# Side-chain replacements in a nanobody against flavodoxin

The target is a flavodoxin from Bacteroidota: MSKIGLFFGPEKGSVHRAAEKVAAAIGEDQVDMISVNNATASDLEKYDKIIFGISTVGKETWDSEYSNTDWAKFFPEVSKAAYKGQVVAIFGLGDHITYPEHFVNAIGRLAKELMKQNVKLVGSVSPEGYEFDDSEALIDGQFAGLPLDEDFEPELTDERIAAWLQSIQPDFGF

The starting binder is a 113-residue nanobody: DVQLQASGGGSVQAGGSLRLSCVASQNISSFYGVGWYRQVPGSQRERVALIPRDEILYAGSVEGRFTISRDNAKNSIYLQMNNLKPEDSAVYYCRAAGRKFYWGQGTQVTVSS

In silico complex, binder last:
């Protein structure tokens, strides 16, 4: 089986630890973990199956006043890559307590870019079980990827990852 | 189910002060965060002050004039509002935030010129 490319950022923080949990739950021998810090469009093009791990608001976003982040530098590479029908899924961190009106907006912005590309975006998540005021990640009433709150609901992360991976398994083949 | 009872609103002249109180039916230490929001008719509800954990955050328009605090022993959240301006007129809502958000019924603040 070809490996899954898991592109995550930033390193050494909560999204990195969440990415490790995702990779371990899939099987670490099936996943190449790639920090977005030095990743390029050609790295994306190596994989038929891609998972993105992104953080948002008050941390790293690619289009906020904090736009000198790893993801801000990597986002043009996502737009530039020549996709050939890759299966893609997104997970992302949010802080539903502090930023309920911008909850996991980075998931939404990445998803909208990927929807312009020749990819199969999977792994939508029902907003039931999440409390927030507003989110750009809601597309047709579903989160376009998996929200995780490592600041205030870290005890839910394992079950959220497990359920999400079960839901994308048919498309990813792991 | 959590009940929040907000009080302390009223009418005051510009430059005056009010203290809002919000009493919870459960220990507020069990929530991830507590805060105050306000709403003017026809507008979206806006964040005023929040204690998301040990941090305290204020909207820029109220910073230096408003002080949020909480008293876990009394299950209460407070908003001390000083140097009030007509622009501060709104219904003020307290919120306790955990896995679910719980809102108080609101208390009207009216600041006259």
């Amino acid at each position: 089986m070809s490996k899954i490319g898991l592109f995550f950022g930033p390193e050494k923080g909560s999204v990195h630890r969440a990415a490790e949990k995702v990779a371990a739950a899939i099987g670490e021998d099936q996943v190449d973990m790639i920090s977005v810090n030095n990743a390029t469009a050609s790295d994306l093009e190596k994989y038929d199956k891609i998972i993105f791990g992104i953080s948002t608001v008050g941390k790293e976003t690619w289009d906020s006043e904090y736009s000198n982040t790893d993801w801000a530098k990597f986002f043009p590479e996502v737009s530039k890559a020549a996709y050939k029908g890759q299966v893609v899924a997104i997970f992302g961190l949010g802080d539903h307590i502090t930023y309920p009106e911008h909850f996991v907006n980075a998931i939404g912005r990445l998803a909208k870019e990927l929807m312009k590309q020749n990819v199969k975006l999977v792994g939508s998540v029902s907003p039931e079980g999440y409390e927030f005021d507003d989110s750009e990640a809601l597309i047709d009433g579903q989160f376009a990827g998996l929200p995780l709150d490592e600041d205030f609901e870290p005890e839910l992360t394992d079950e959220r990852i497990a359920a999400w991976l079960q839901s994308i398994q048919p498309d990813f083949g792991f | 189910d959590v009940q929040l009872q907000a009080s302390g609103g009223g009418s005051v002249q510009a430059g005056g002060s009010l203290r809002l109180s919000c009493v919870a039916s459960q220990n507020i230490s069990s929530f991830y965060g507590v805060g105050w929001y306000r709403q003017v008719p026809g507008s979206q509800r806006e964040r005023v002050a929040l204690i998301p954990r040990d941090e305290i955050l204020y909207a820029g328009s109220v910073e230096g004039r408003f002080t949020i605090s909480r008293d876990n022993a009394k299950n209460s959240i407070y908003l001390q509002m000083n140097n009030l301006k007509p622009e501060d007129s709104a219904v003020y809502y307290c919120r306790a935030a955990g896995r679910k958000f719980y809102w108080g019924q609101g208390t009207q603040v009216t600041v006259s010129s």

The site is made mostly of target loops, including the stretches around I97, E131 and F152, and mixes hydrophobic side chains with acidic ones. All three of the binder's CDR loops reach it. Residues are numbered sequentially along each chain, not by an antibody scheme. Every structure and every change in binding described here is computed, not measured.

## Round 1: K100→R

The binder's K100, in CDR3, only grazes target E131. Set against the starting design, K100→R is predicted to be equivalent. Arginine keeps both the positive charge and the faint contact, and the replacement is not carried forward.

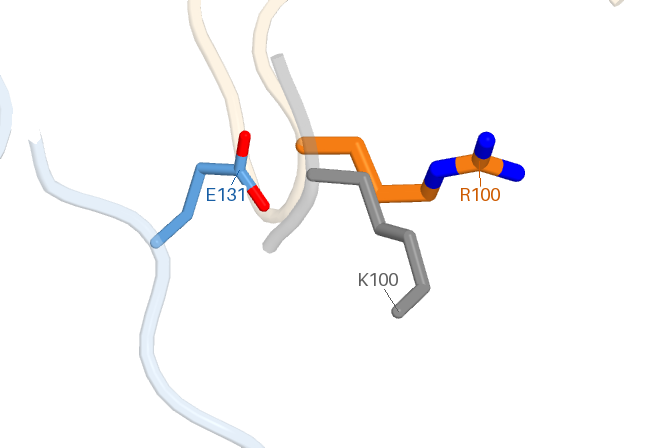
K100→R beside target E131, with the old side chain in gray, the new one in orange and target residues in blue. The close-ups each come from a single predicted structure, whose polar contacts are dashed; the description keeps to bonds found in a majority of the models.

## Round 2: Y32→F

In CDR1, the binder's Y32 lies against target H96, I97, F152 and E153. With Y32→F, the binder is expected to bind less avidly than the starting design, and the model finds no reliable placement for it. Only a hydroxyl is removed, and the tyrosine's contacts do not explain why that matters. Y32 stays.

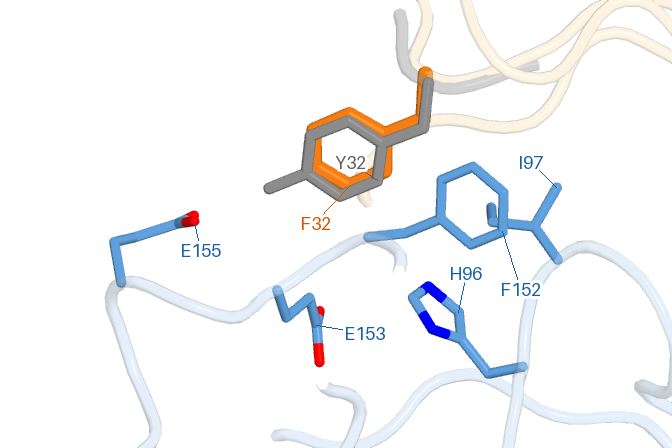
Y32→F with target H96, I97, F152, E153 and E155.

## Round 3: P52→K

The binder's P52, in CDR2, rests against target F152. From what the model says, P52→K likely enhances binding. The lysine keeps the F152 contact and adds a salt bridge to target D95 and a hydrogen bond to target T98. Binder R47 loses its hydrogen bond to the T98 backbone.

Lysine probably suits this spot because its carbon chain can lie along the aromatic ring while its charged tip reaches polar partners. The K52 variant becomes the best design so far.

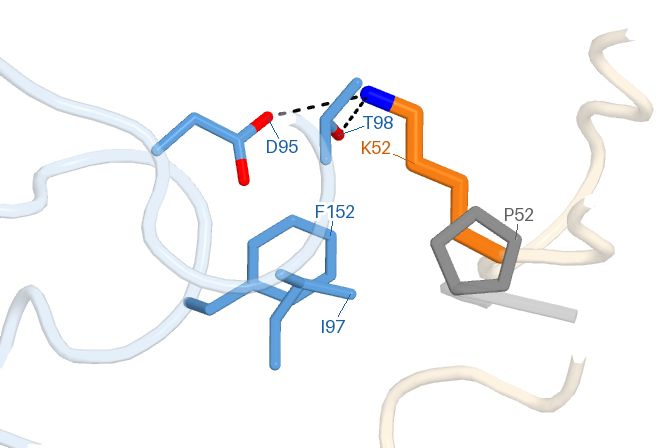
P52→K with target D95, I97, T98 and F152.

## Round 4: A97→L

The binder's A97, in CDR3, just brushes target I97. The computed comparison puts A97→L about level with the best design so far.

Leucine makes fuller contact with I97, binder F101 also reaches I97, and binder R47 regains its bond to the target's T98 backbone. However, binder R47 and L50 lose their contacts with target W62. The gains and losses may cancel, and the replacement is set aside.

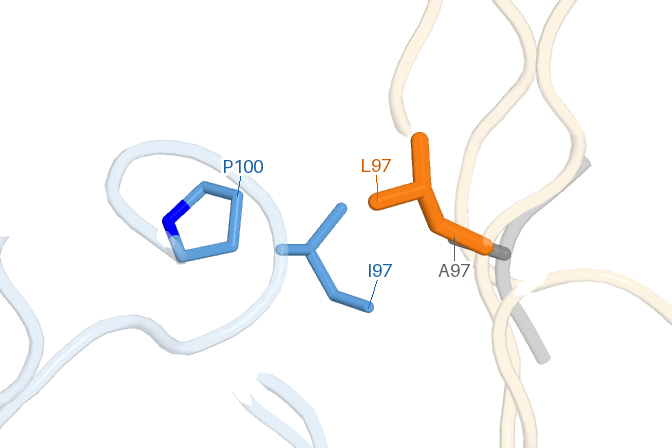
A97→L with target I97 and P100.

## Round 5: K100→L

Binder K100 has only its marginal contact with target E131. The binder with K100→L is predicted to hold the target less tightly than the best design so far. Leucine grazes E131 much as lysine does, so the contacts show no difference. Since arginine is tolerated, positive charge near this acidic surface may be what counts. K100 is kept.

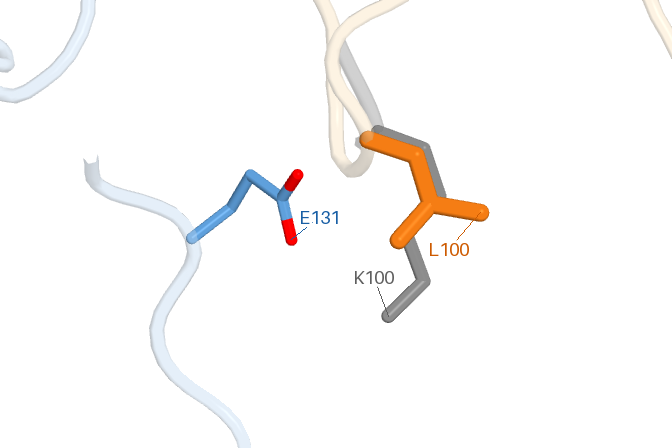
K100→L beside target E131.

## Round 6: R53→V

In CDR2, binder R53 hydrogen-bonds to the backbone of target D151 and leans on target F152. According to the model, R53→V likely diminishes binding by a large margin. Valine makes no lasting contact with the target, presumably because it is too short and has no side-chain donor. R53 remains.

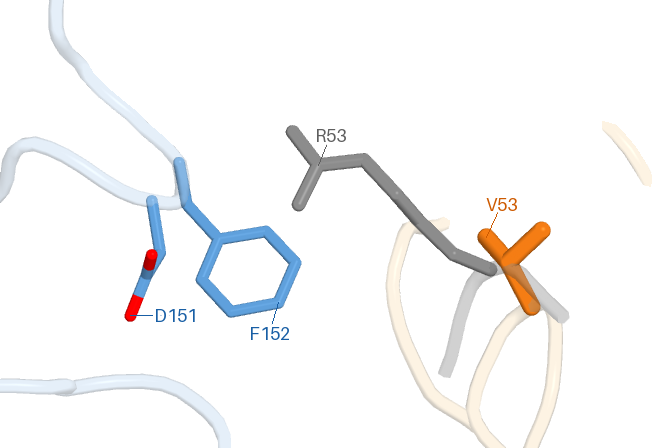
R53→V with target D151 and F152.

## Round 7: L57→S

Binder L57, also in CDR2, sits against target W62. For L57→S the prediction is far worse than for the best design so far, and the complex no longer has a dependable modelled arrangement. A small polar serine probably cannot replace leucine's hydrophobic cover on the tryptophan ring. L57 is retained.

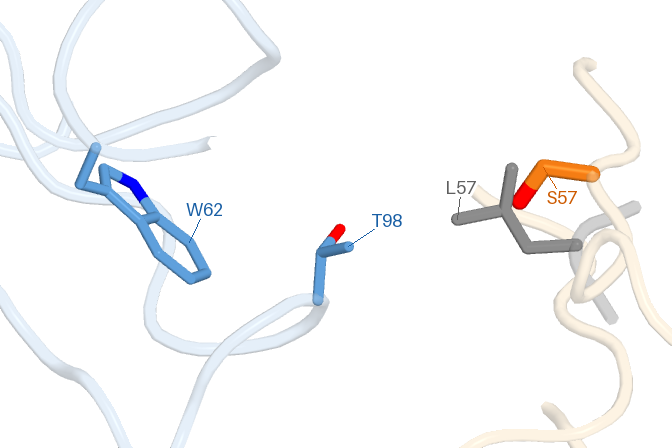
L57→S with target W62 and T98.

## Round 8: R99→N

The binder's R99, in CDR3, makes only glancing contact with target E131. With R99→N, the binder is expected to bind far less avidly than the best design so far, and its position on the target becomes uncertain. So light a contact does not account for the loss, though a long cationic side chain may matter among the nearby carboxylates. R99 stays.

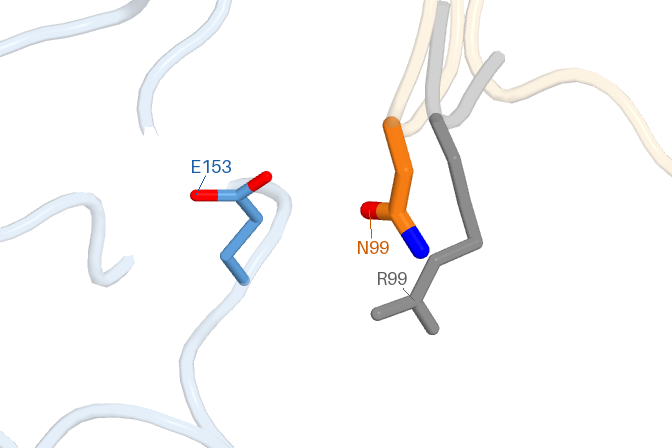
R99→N near target E153.

## Round 9: Y58→N

Binder Y58, in CDR2, skims target W62. The model indicates that Y58→N likely weakens binding.

Asparagine keeps no stable target contact. Binder R47 switches its hydrogen bond from the backbone of target W62 to that of T98, and the backbone of binder G60 loses its bond to target D63. The tyrosine's bulk may help seat this edge of the interface, and it is kept.

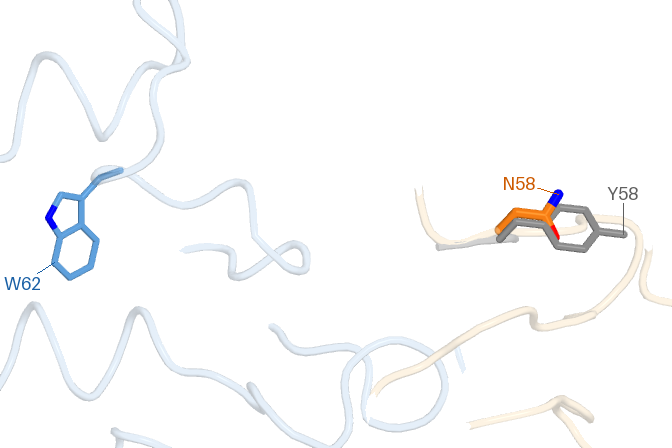
Y58→N beside target W62.

## Round 10: A97→W

Binder A97 is in light contact with target I97. Compared with the best design so far, A97→W is computed to be far worse, with no trustworthy docked structure. Leucine fits at this position, so the much larger, rigid indole probably exceeds the room available. The replacement is dropped.

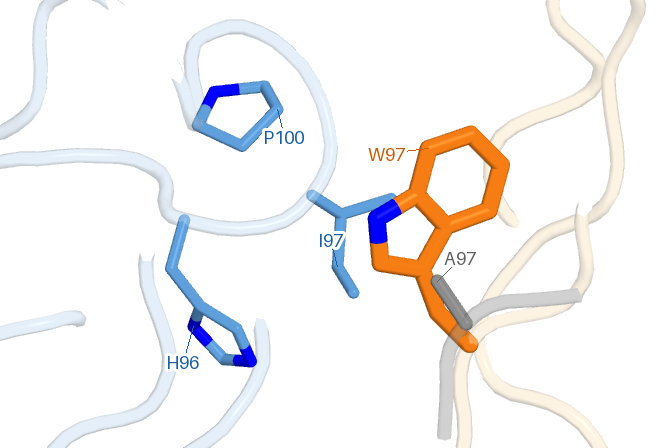
A97→W with target H96, I97 and P100.

## Round 11: Y58→M

Binder Y58 has just its slight contact with target W62. The binder with Y58→M is expected to bind about as avidly as the best design so far. Methionine preserves that light touch. Taken with the asparagine result, this suggests that a sizeable, mostly nonpolar side chain is enough and a ring is optional. With no predicted gain, Y58 remains.

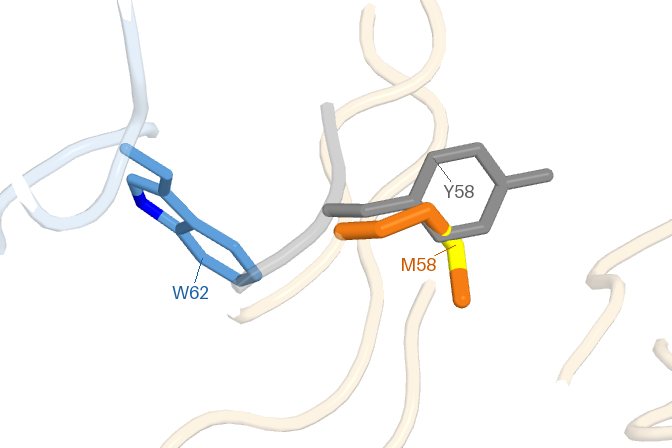
Y58→M beside target W62.

## Round 12: L50→Q

In the best design so far, binder L50 in CDR2 presses against target W62. By the model's account, L50→Q likely reduces binding sharply, and no convincing complex emerges. Glutamine is close to leucine in size, so the likely problem is a polar amide in a hydrophobic contact, echoing the result at binder position 57. L50 is retained.

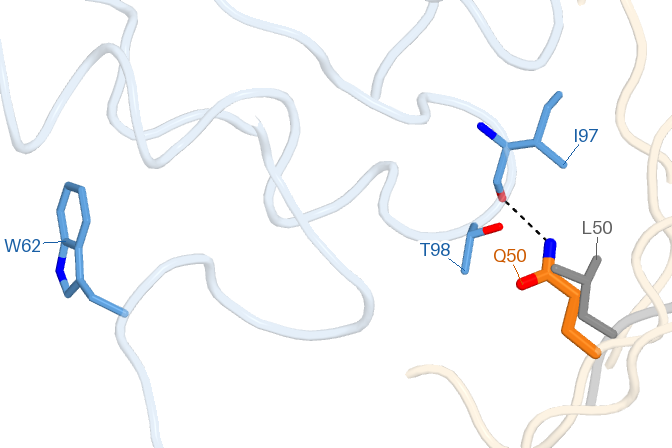
L50→Q with target W62, I97 and T98.

## Round 13: R95→Y

Binder R95, at the base of CDR3, now lies against target P100 and forms a salt bridge with target D133. The predicted result for R95→Y is far worse than the best design so far, and the model cannot place the binder with confidence. Tyrosine cannot supply the charge for the bridge, and its stiff ring may also fit poorly. R95 stays.

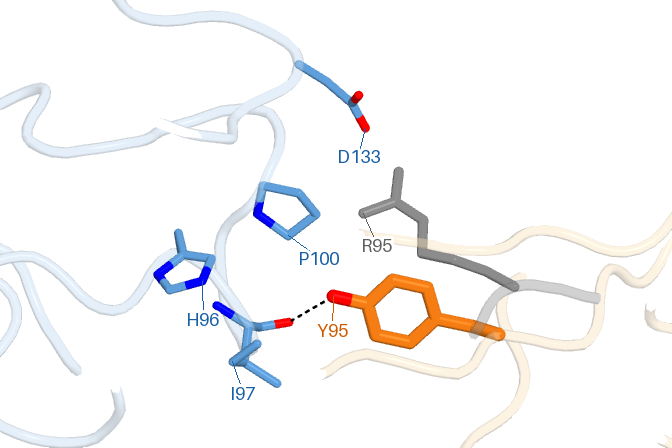
R95→Y with target H96, I97, P100 and D133.

## Round 14: R53→I

Binder R53 engages the backbone of target D151 and the ring of target F152. With R53→I, the binder is predicted to bind less avidly than the best design so far, though the drop is smaller than with valine. Isoleucine also fails to hold a target contact. Both results suggest that hydrophobicity cannot stand in for arginine's reach and hydrogen bonding, and R53 is kept.

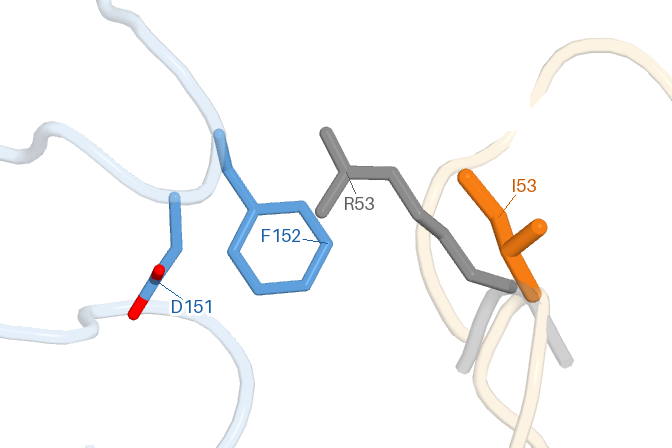
R53→I with target D151 and F152.

## Round 15: Y32→P

In the best design so far, binder Y32 contacts target I97 and F152. From what the model says, Y32→P likely enhances binding by a large margin. Proline keeps both contacts, while binder R99 gains one with target E153 and binder F101 gains one with target I97.

A compact residue that restrains CDR1 may let CDR3 settle closer to the target. Phenylalanine, tried before K52 was in place, would offer neither the compactness nor the restraint. The design with P32 and K52 is now the best so far.

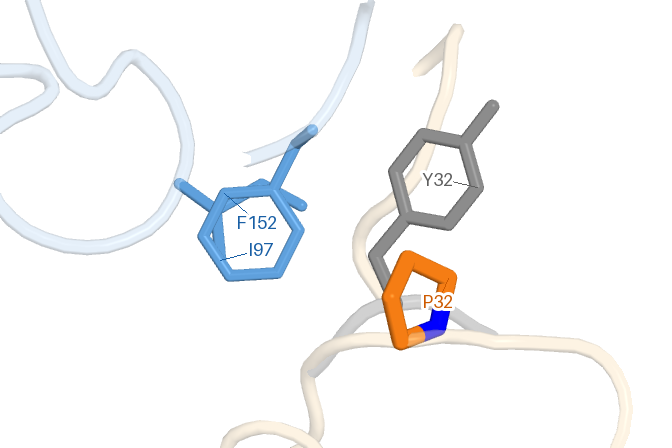
Y32→P with target I97 and F152.

## Round 16: A97→L

With P32 present, binder A97 now sits squarely against target I97. Measured against the best design so far only in the model, A97→L is predicted to be better.

Leucine keeps the I97 contact. Binder R95 gains a salt bridge to target D133, which the P32 design lacks, and gives up a hydrogen bond to the I97 backbone. Contacts from binder L50 to target T98 and from binder R99 to target L156 also disappear.

The same replacement made no predicted difference in round 4, and the two backgrounds differ only at position 32. Proline may therefore seat the binder so that leucine's extra bulk becomes useful. L97 is carried forward.

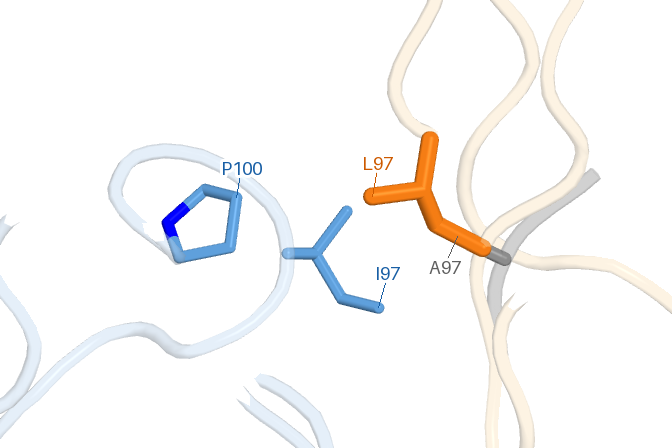
A97→L in the P32 background, with target I97 and P100.

## The resulting design

The best design overall combines Y32→P, P52→K and A97→L. It is predicted to bind far better than the starting nanobody, and its interface is modelled with confidence.

Its sequence is: DVQLQASGGGSVQAGGSLRLSCVASQNISSFPGVGWYRQVPGSQRERVALIKRDEILYAGSVEGRFTISRDNAKNSIYLQMNNLKPEDSAVYYCRALGRKFYWGQGTQVTVSS

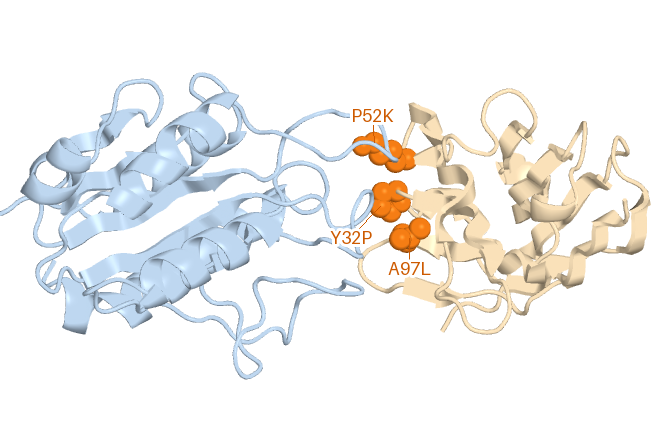
The whole final complex, with the target in pale blue, the binder in pale orange and the side chains that differ from the start as orange spheres.

## What this target wants from a binder

The predictions favor hydrophobic cover at two places. Target I97 and F152 take compact nonpolar side chains, with binder P32 meeting both and L97 meeting I97. Target W62 takes binder L50 and L57, with a sizeable residue such as tyrosine or methionine at binder position 58.

Around these patches, the predictions favor long, positively charged side chains. Binder K52 pairs with target D95, R95 with D133 and R99 with E155, while R53 bonds to the D151 backbone. Lysine and arginine serve about equally at binder position 100.

Binder F101 contacts target H96, P100, E131 and F132, and framework residues R47 and G60 bond to target W62 and D63. These three positions were never varied, so their side-chain preferences are untested.

The predictions argue against polar replacements at binder positions 50, 57 and 58, uncharged ones at 53, 95, 99 and 100, phenylalanine at 32 and tryptophan at 97. They also suggest that a light contact does not make a residue dispensable, and that a neutral replacement can be worth retesting once another part of the interface has changed.